# Designing a minibinder against a putative glutathione transferase

The target was a putative glutathione transferase from Pentapetalae, possibly a single domain of it.

Target sequence: MKIFPPIVDALCSEGKEQEEAIVKARENLKYLQEELKGKKFFAGKQIGFADIALRWLAHHENVFEEEAASMKLIAEAEFPLLSQWQKTLSDAPIFKENWPPKDKLVTKFQAIHEHELVKKLKKGAPK

Starting binder: MSERERDILILLALIRRINRLLMPEDPDDPEDNARFIRGIRLIGDFARVGLEKERRRLRRRGQ

Here is the predicted structure of the unmutated complex.
Amino acid sequence: MKIFPPIVDALCSEGKEQEEAIVKARENLKYLQEELKGKKFFAGKQIGFADIALRWLAHHENVFEEEAASMKLIAEAEFPLLSQWQKTLSDAPIFKENWPPKDKLVTKFQAIHEHELVKKLKKGAPK
Amino acid sequence: MSERERDILILLALIRRINRLLMPEDPDDPEDNARFIRGIRLIGDFARVGLEKERRRLRRRGQ
């Protein structure tokens, strides 16, 4: 369950809770990089389910990092295998033709963040 | 239909579903925001399942 849930947790929180979500995201990236050792794709020699799902989620994560977190989670120096994997998949037309526009993602992230924080304030509870 | 052709069709169907689930739509619609959040979580589960299948293959090949 835990591959990219931290982006959702970060969108729906702020402060210390958000920082904890980012720490968990880095731990997940370490596990993903270990999974890529000795392979071109997560599914081996050919693209499979995991590669498609993770590449889409990585796109959302990259946009979130640039606009919301002011950080790089998938830096080439720290995650060379993941970085190369992203580049390899980015050139495929099936991904390029279907990427969500960056400006729409930023607008959606801002809207979710705002609505979720307002929801928590109305409840007055720590959930 | 061969197994490879079926695999390609399944992957194309998955790509179309992911695009629908993770495409940002109306930011002022709370129902679309909930759909978007659920989509991210669902695709994360697909990724986890896929990674577990690959780990099983590696255990069979050589640990």
């Amino acid at each position: 369950m835990k591959i990219f849930p931290p982006i959702v947790d970060a969108l729906c929180s702020e402060g210390k809770e958000q920082e904890e979500a980012i720490v968990k995201a880095r731990e997940n990236l370490k596990y993903l990089q270990e999974e890529l050792k000795g392979k071109k794709f997560f599914a081996g020699k050919q693209i499979g389910f995991a590669d498609i799902a993770l590449r889409w989620l990585a796109h959302h994560e990259n946009v979130f990092e640039e606009e919301a977190a002011s950080m790089k989670l998938i830096a080439e120096a720290e995650f060379p295998l993941l970085s190369q994997w992203q580049k390899t998949l980015s050139d495929a037309p099936i991904f390029k033709e279907n990427w969500p526009p960056k400006d729409k993602l930023v607008t959606k992230f801002q809207a979710i963040h705002e609505h979720e924080l307002v929801k928590k304030l109305k409840k007055g509870a720590p959930k | 239909m061969s197994e490879r052709e079926r695999d390609i069709l399944i992957l194309l169907a998955l790509i179309r579903r992911i695009n629908r689930l993770l495409m940002p739509e109306d930011p002022d619609d709370p129902e679309d925001n909930a759909r978007f959040i659920r989509g991210i979580r669902l695709i994360g589960d697909f990724a986890r399942v896929g990674l577990e299948k690959e780990r099983r293959r590696l255990r069979r090949r050589g640990q």

All structures and binding outcomes here were computed by a prediction model, and none was measured experimentally.

## Helix 2 and the loop before it

Trial 1 combined Pro27Ser, Ile37Tyr and Glu54Tyr, and predicted engagement of the target waned. The original residues had touched target Thr107, Ile112 and Ala43, respectively. The variant could not be placed reliably, so the cause remained unclear.

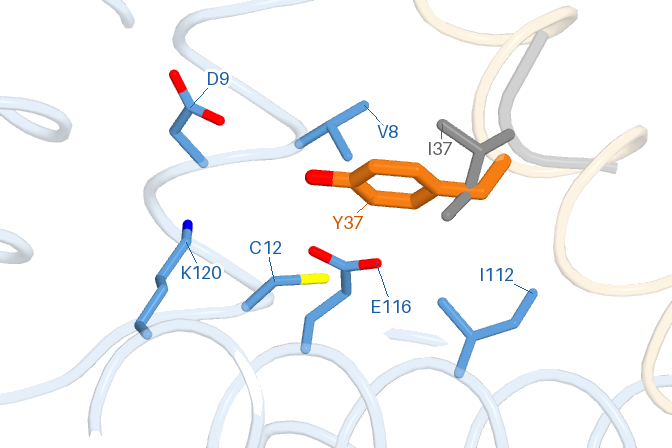
Ile37Tyr near target Val8, Asp9 and Ile112, with the old side chain gray, the new one orange and target residues blue. In every panel, a dashed line is a polar contact in that particular model; the description keeps to bonds found in a majority of the models.

Trial 2 introduced Arg41Phe and Ile43Arg, and modeling suggested a large loss of affinity. Arg41 had rested against target Val8, and Ile43 against Ala53 and Leu57. No dependable pose emerged, but a long, charged side chain probably suited the latter nonpolar patch poorly.

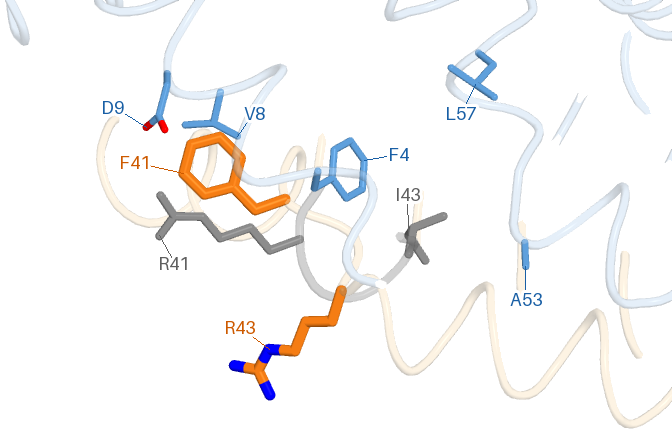
Arg41Phe and Ile43Arg with target Val8, Asp9, Ala53 and Leu57.

## Helix 1 and the middle of helix 2

With Arg4His, Ile18Trp and Leu22Phe in trial 3, the predicted interaction kept about the strength of the running best. Position 4 lost its hydrogen bond to target Gln46, position 22 left target His60, and neither residue at 18 made steady contact. Those interactions seemed dispensable at this stage. The starting design was retained.

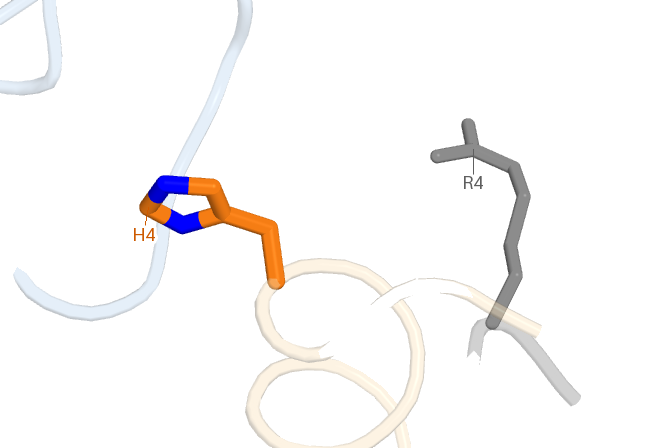
Arg4His, with the old binder laid onto the new pose and no target residue close enough to draw.

The binder with Met23Ala and Ile43Val, in trial 4, was a stronger predicted hit and became the running best. Ala23 gave up methionine's contact with target Pro100, while the smaller Val43 still reached Ala53 and Leu57. Binder Ile15 moved from target Trp56 to Phe95 and Asn98, and the backbone of binder Glu25 gained a hydrogen bond to target Lys108. The trimming may have let the helices settle differently, though neither substitution was tested alone.

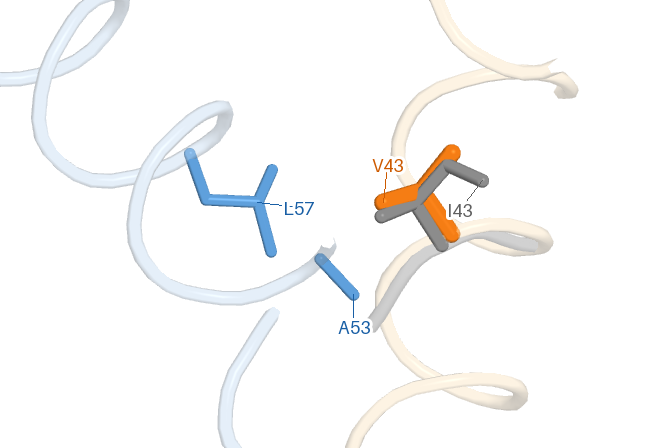
Ile43Val beside target Ala53 and Leu57.

After Ile40Val and Phe46Leu in trial 5, the binder was predicted to hold on about as tightly as the running best. Val40 kept target Val8 and added Trp56, while Leu46 preserved the contact with Phe49. Both sites apparently accepted smaller hydrophobic residues. Neither substitution was kept.

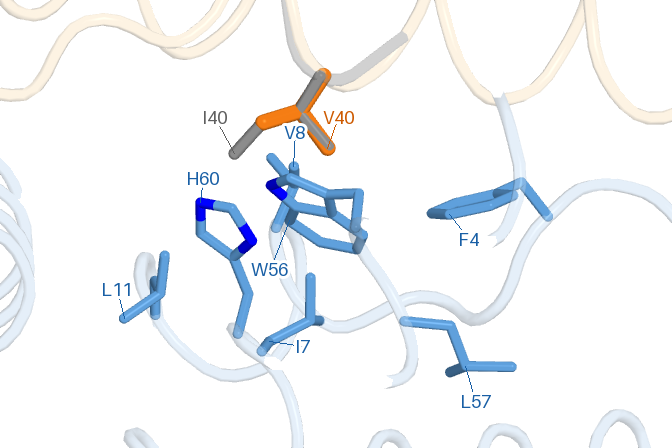
Ile40Val among target Val8, Trp56, Leu57 and His60.

## The nonpolar face of both helices

With Leu12Tyr, Phe36Leu and Leu51Glu in trial 6, the modeled binder appeared to bind far less tightly. Leu12 had met target Ile94; Phe36 had lain among His60, Lys108, Phe109 and Ile112; and Leu51 had covered Phe42, Ala50 and Leu54. The new pose was uncertain, but losing the ring at 36 or burying a carboxylate at 51 could each have been costly.

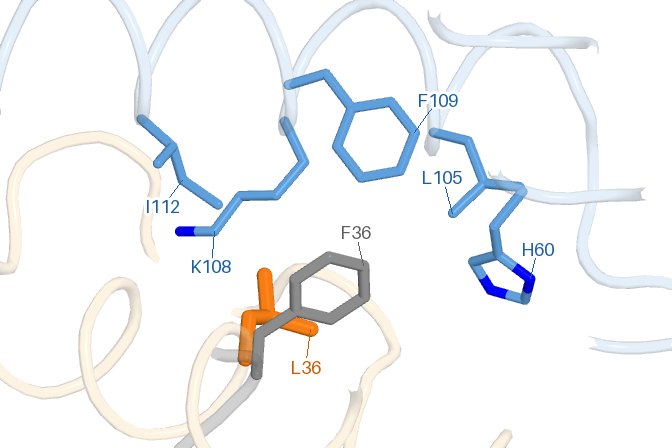
Phe36Leu among target His60, Lys108, Phe109 and Ile112.

In trial 7, predicted engagement by the Leu11Tyr, Ile18Glu and Glu25Asp variant fell sharply. Leu11 had fitted against target Ile47, Gly48 and Ile52, Ile18 now against Ile52 and Trp56, and Glu25 had bonded to Lys108 through its backbone. With no reliable pose, crowding at 11 and charge beside nonpolar residues at 18 were only plausible explanations.

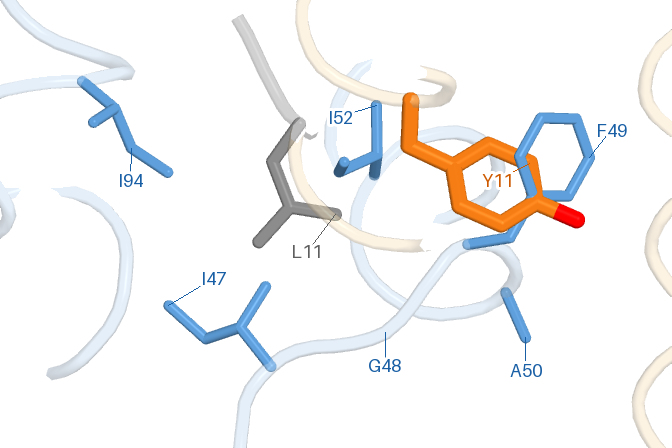
Leu11Tyr laid onto the earlier design's pose, near target Ile47, Gly48 and Ile52.

Trial 8 brought Ile15Leu, Glu54Asp and Leu58Met, and modeling suggested a gain in affinity. Leu15 kept isoleucine's target partners, Ile52, Ile94, Phe95 and Asn98, and Asp54 stayed against Ala43. Met58 reached target Lys39 and Ala43, where leucine had made no steady contact. Its longer, flexible side chain may have extended the interface. All three substitutions entered the running best.

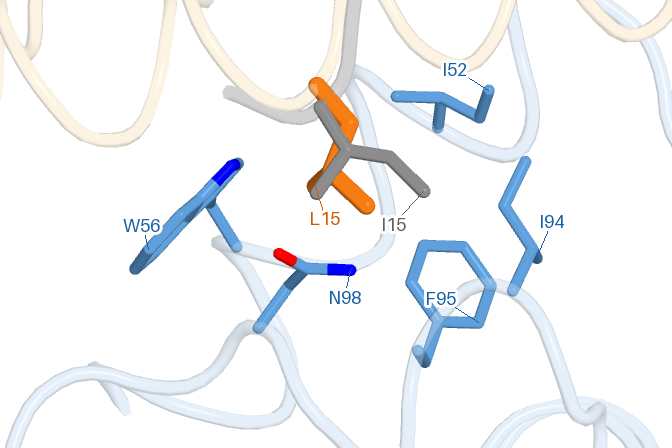
Ile15Leu among target Ile52, Ile94, Phe95 and Asn98.

With Val43Phe, Gly44Met and Asp54Phe in trial 9, the predicted interaction lost much of its strength. Val43 had sat against target Phe4 and Ala53, Gly44 had grazed Ile3 and Phe4, and Asp54 had met Ala43. Each substitution added bulk close to the target, which might explain why no convincing pose was found.

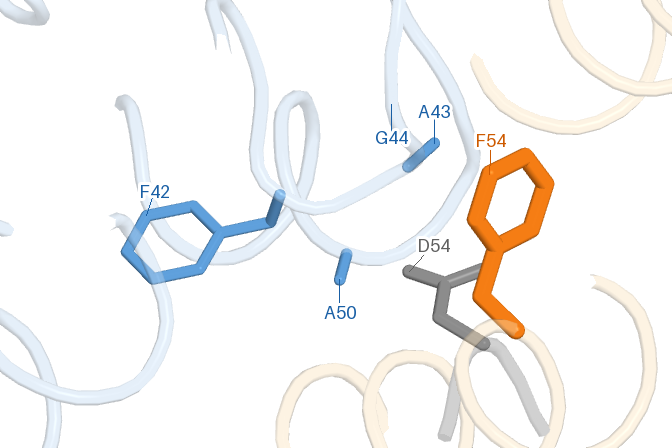
Asp54Phe laid onto the earlier design's pose, near target Phe42, Ala43 and Gly44.

## Helix 1 and the surface around target Lys108

The binder with Asp7Asn, Pro24Ala and Asp32Val, in trial 10, was a stronger predicted hit and became the running best. Previously without a steady partner, position 7 now met target Phe49, perhaps more comfortably as a neutral amide. Ala24 abandoned proline's contacts with target Pro100, Lys104, Leu105 and Lys108, and Val32 lost the salt bridge to Lys108. Meanwhile, binder Ile8 replaced Leu14 against target Phe49 and Ile52. This reseating of helix 1 may have outweighed the losses.

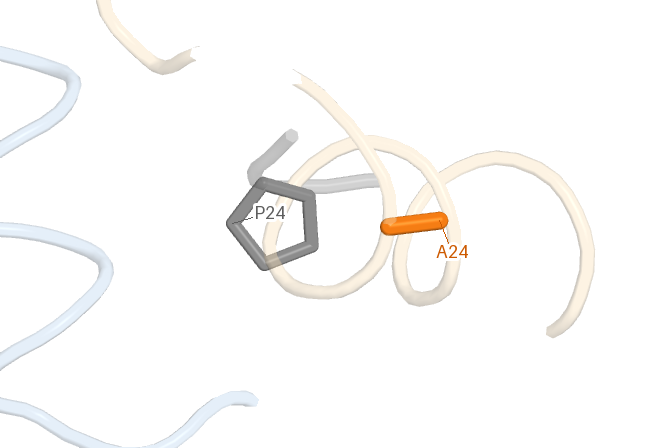
Pro24Ala, with the old binder laid onto the new pose and no target residue close enough to draw.

After Ile8Phe, Arg16Ile and Leu21Ile in trial 11, the binder was predicted to hold on far more loosely. Phe8 only brushed target Phe49 and lost Ile52. Ile16 reached target Trp56 and Trp99 but lacked the backbone hydrogen bond to Asn98, and position 21 lost its faint contact with Lys108. The new hydrophobic contacts apparently could not make up for a poorer fit along helix 1.

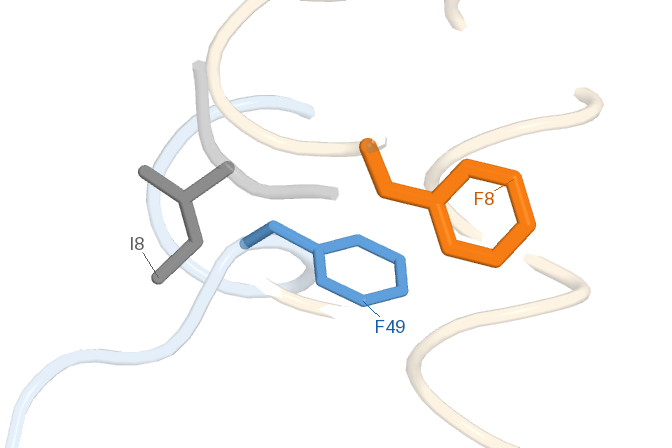
Ile8Phe near target Phe49, with the old binder laid onto the new pose.

With Leu12Gly, Arg16Tyr and Glu52Arg in trial 12, the modeled binder appeared to bind much less tightly. Gly12 lost target Ile94 and merely grazed Ile52. Tyr16 traded the bond to target Asn98 for one to the Ile52 backbone and nestled against Trp56, Phe95 and Trp99. Binder position 52 made no steady contact either way. Glycine may have cost both packing and helix stability, despite tyrosine's added contacts.

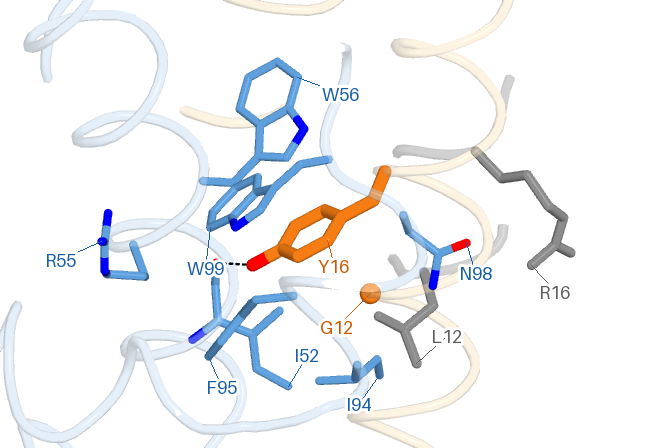
Arg16Tyr and Leu12Gly among target Ile52, Trp56, Ile94, Phe95 and Trp99.

In trial 13, predicted engagement by the Leu11Met, Arg16Glu and Phe36Ser variant dropped steeply, leaving no trustworthy pose. Leu11 had contacted target Phe49, Ile52 and Ala53, and the Arg16 backbone had bonded to Asn98. Serine could hardly have filled the space Phe36 occupied against target Lys108, Phe109 and Ile112, a possible parallel with trial 6.

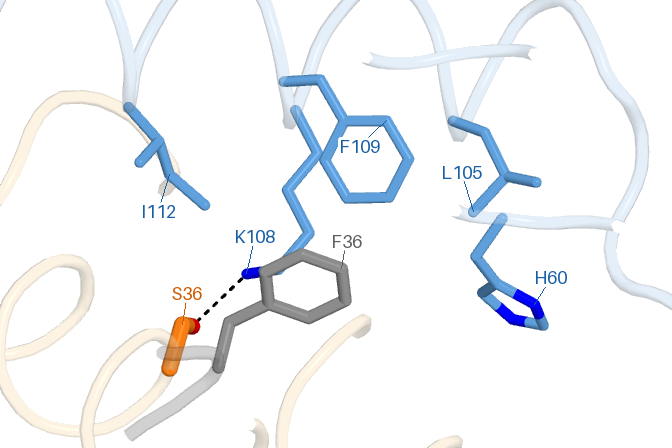
Phe36Ser among target Leu105, Lys108, Phe109 and Ile112.

## The patches near target Val8, Ile94 and Lys104

Trial 14 paired Ile37Leu with Phe46Leu, and modeling suggested that affinity was retained. Leu37 kept target Ile112 and added Val8, while Leu46 again met Phe49. These conservative exchanges seemed to preserve the nonpolar surface, and the running best stood.

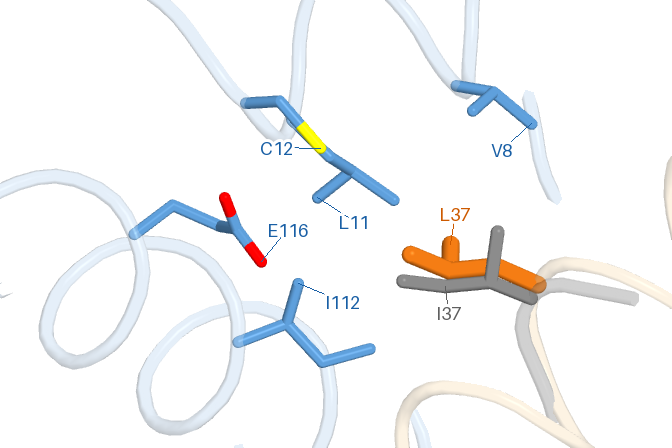
Ile37Leu near target Val8 and Ile112.

With Leu12Arg, Arg41Phe and Glu52Arg in trial 15, the predicted interaction weakened greatly. Arg12 kept target Ile94 and added a salt bridge to Glu97, while Arg52 found no steady partner. Phe41 touched target Pro5 and Val8 and removed a like-charge approach to Lys2, but forfeited the salt bridge to Asp9. That bridge may have mattered more than the new one.

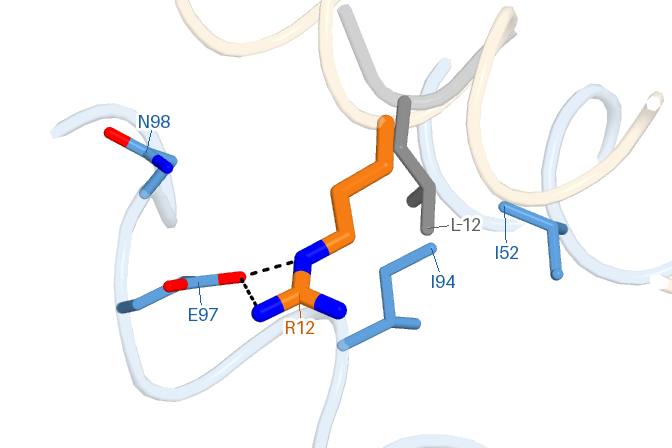
Leu12Arg near target Ile94 and Glu97.

The binder with Leu21Phe, Leu22Phe and Asp54Tyr, in trial 16, was a far weaker predicted hit and could not be positioned reliably. Leu21 had skimmed target Lys108, Leu22 had lain against Pro100, Lys104, Leu105 and Lys108, and Asp54 had touched Ala43. Phe22 had been tolerated in trial 3, albeit in an earlier design, whereas every aromatic residue at 54 accompanied a decline, making Tyr54 a reasonable suspect.

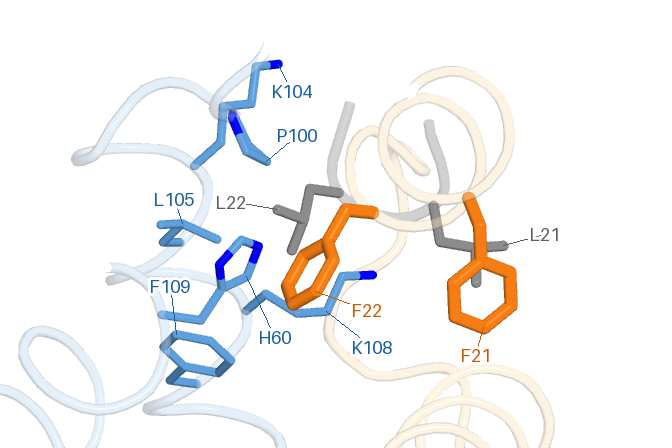
Leu22Phe and Leu21Phe near target Pro100, Lys104, Leu105 and Lys108.

After Leu22Gly and Glu25Asp in trial 17, the binder was predicted to hold on about as tightly as the running best. Gly22 kept only faint contacts, but position 25, previously unengaged, formed a salt bridge with target Lys104. The backbones of binder Leu21 and Ala23 also bonded to target Lys108 and Lys104, respectively. Polar contacts seemingly offset the lost packing. The pair was not carried forward.

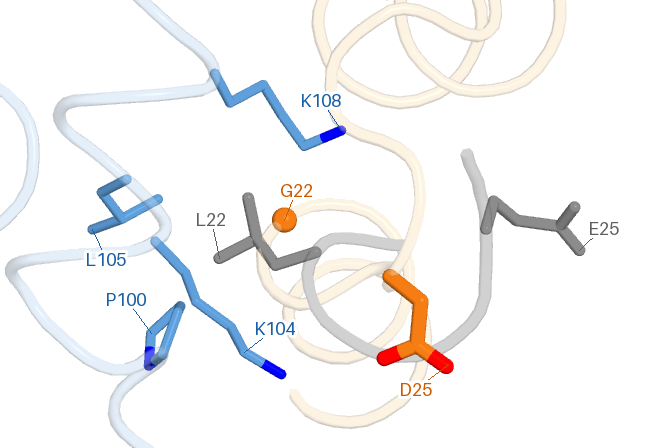
Leu22Gly and Glu25Asp near target Pro100, Lys104, Leu105 and Lys108.

With Leu12Glu, Leu15Glu and Ala47Asp in trial 18, the modeled binder appeared to bind far less tightly. Leu12 had met target Ile94, Leu15 had met Trp56 and Asn98, and Ala47 had met Leu54. No credible pose emerged, probably because carboxylates are costly to strip of water against such largely nonpolar surfaces.

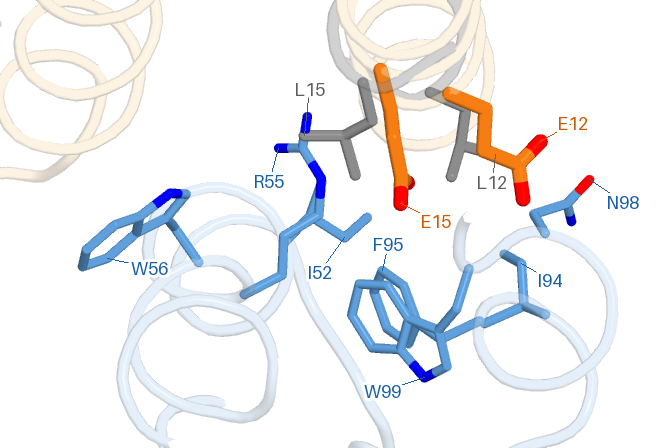
Leu15Glu and Leu12Glu near target Trp56, Ile94 and Asn98.

In trial 19, predicted engagement by the Pro30Lys, Arg41Pro and Met58Lys variant waned severely. Lys30 scarcely reached target His115, where proline had rested. Pro41 lost target Val8 and the Asp9 salt bridge, and may have distorted helix 2. Lys58 lost the contact with target Lys39, possibly through charge repulsion.

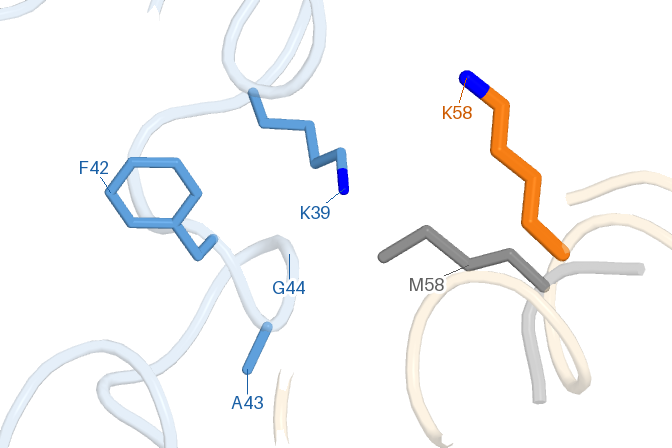
Met58Lys near target Lys39 and Ala43.

## What the target wants from a binder

The best design came from trial 10 and carried Asp7Asn, Ile15Leu, Met23Ala, Pro24Ala, Asp32Val, Ile43Val, Glu54Asp and Leu58Met. It was predicted to bind far better than the starting design, with a confidently modeled interface.

Best design: MSERERNILILLALLRRINRLLAAEDPDDPEVNARFIRGIRLVGDFARVGLEKDRRRMRRRGQ

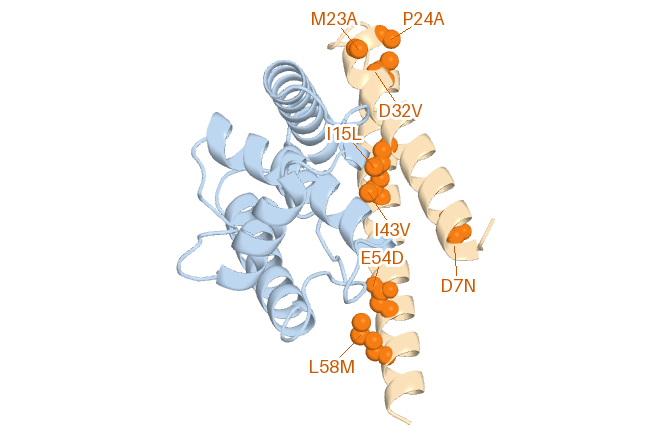
The final complex, with the target pale blue, the binder pale orange and side chains that differ from the start as orange spheres.

Because substitutions came in groups, preferences at single positions remain inferences. On helix 1, the predictions favored aliphatic residues at binder positions 8, 11, 12 and 15, facing target Phe49, Ile52, Ile94 and Trp56. They also favored keeping Arg16, although its bond to target Asn98 used the backbone and did not itself explain that preference.

On helix 2, they favored Phe36 against target Lys108, Phe109 and Ile112, and Arg41 beside Val8 and Asp9. Compact Val43 and Ala47, together with Leu51, suited the nonpolar stretch from target Ala50 to Leu57, while Asp54 and Met58 suited Ala43 and Lys39. Binder Asn33 and Arg55, never varied, supplied polar links to target Lys108 and Glu35. Positions 37, 40 and 46 tolerated similar hydrophobic residues, and position 22 was adaptable.

The predictions disfavored charge on the nonpolar face, bulk at 43, aromatic residues at 54, and shrinking Phe36 or replacing Arg41. Overall, they favored modest side chains that let both helices sit closely against the target.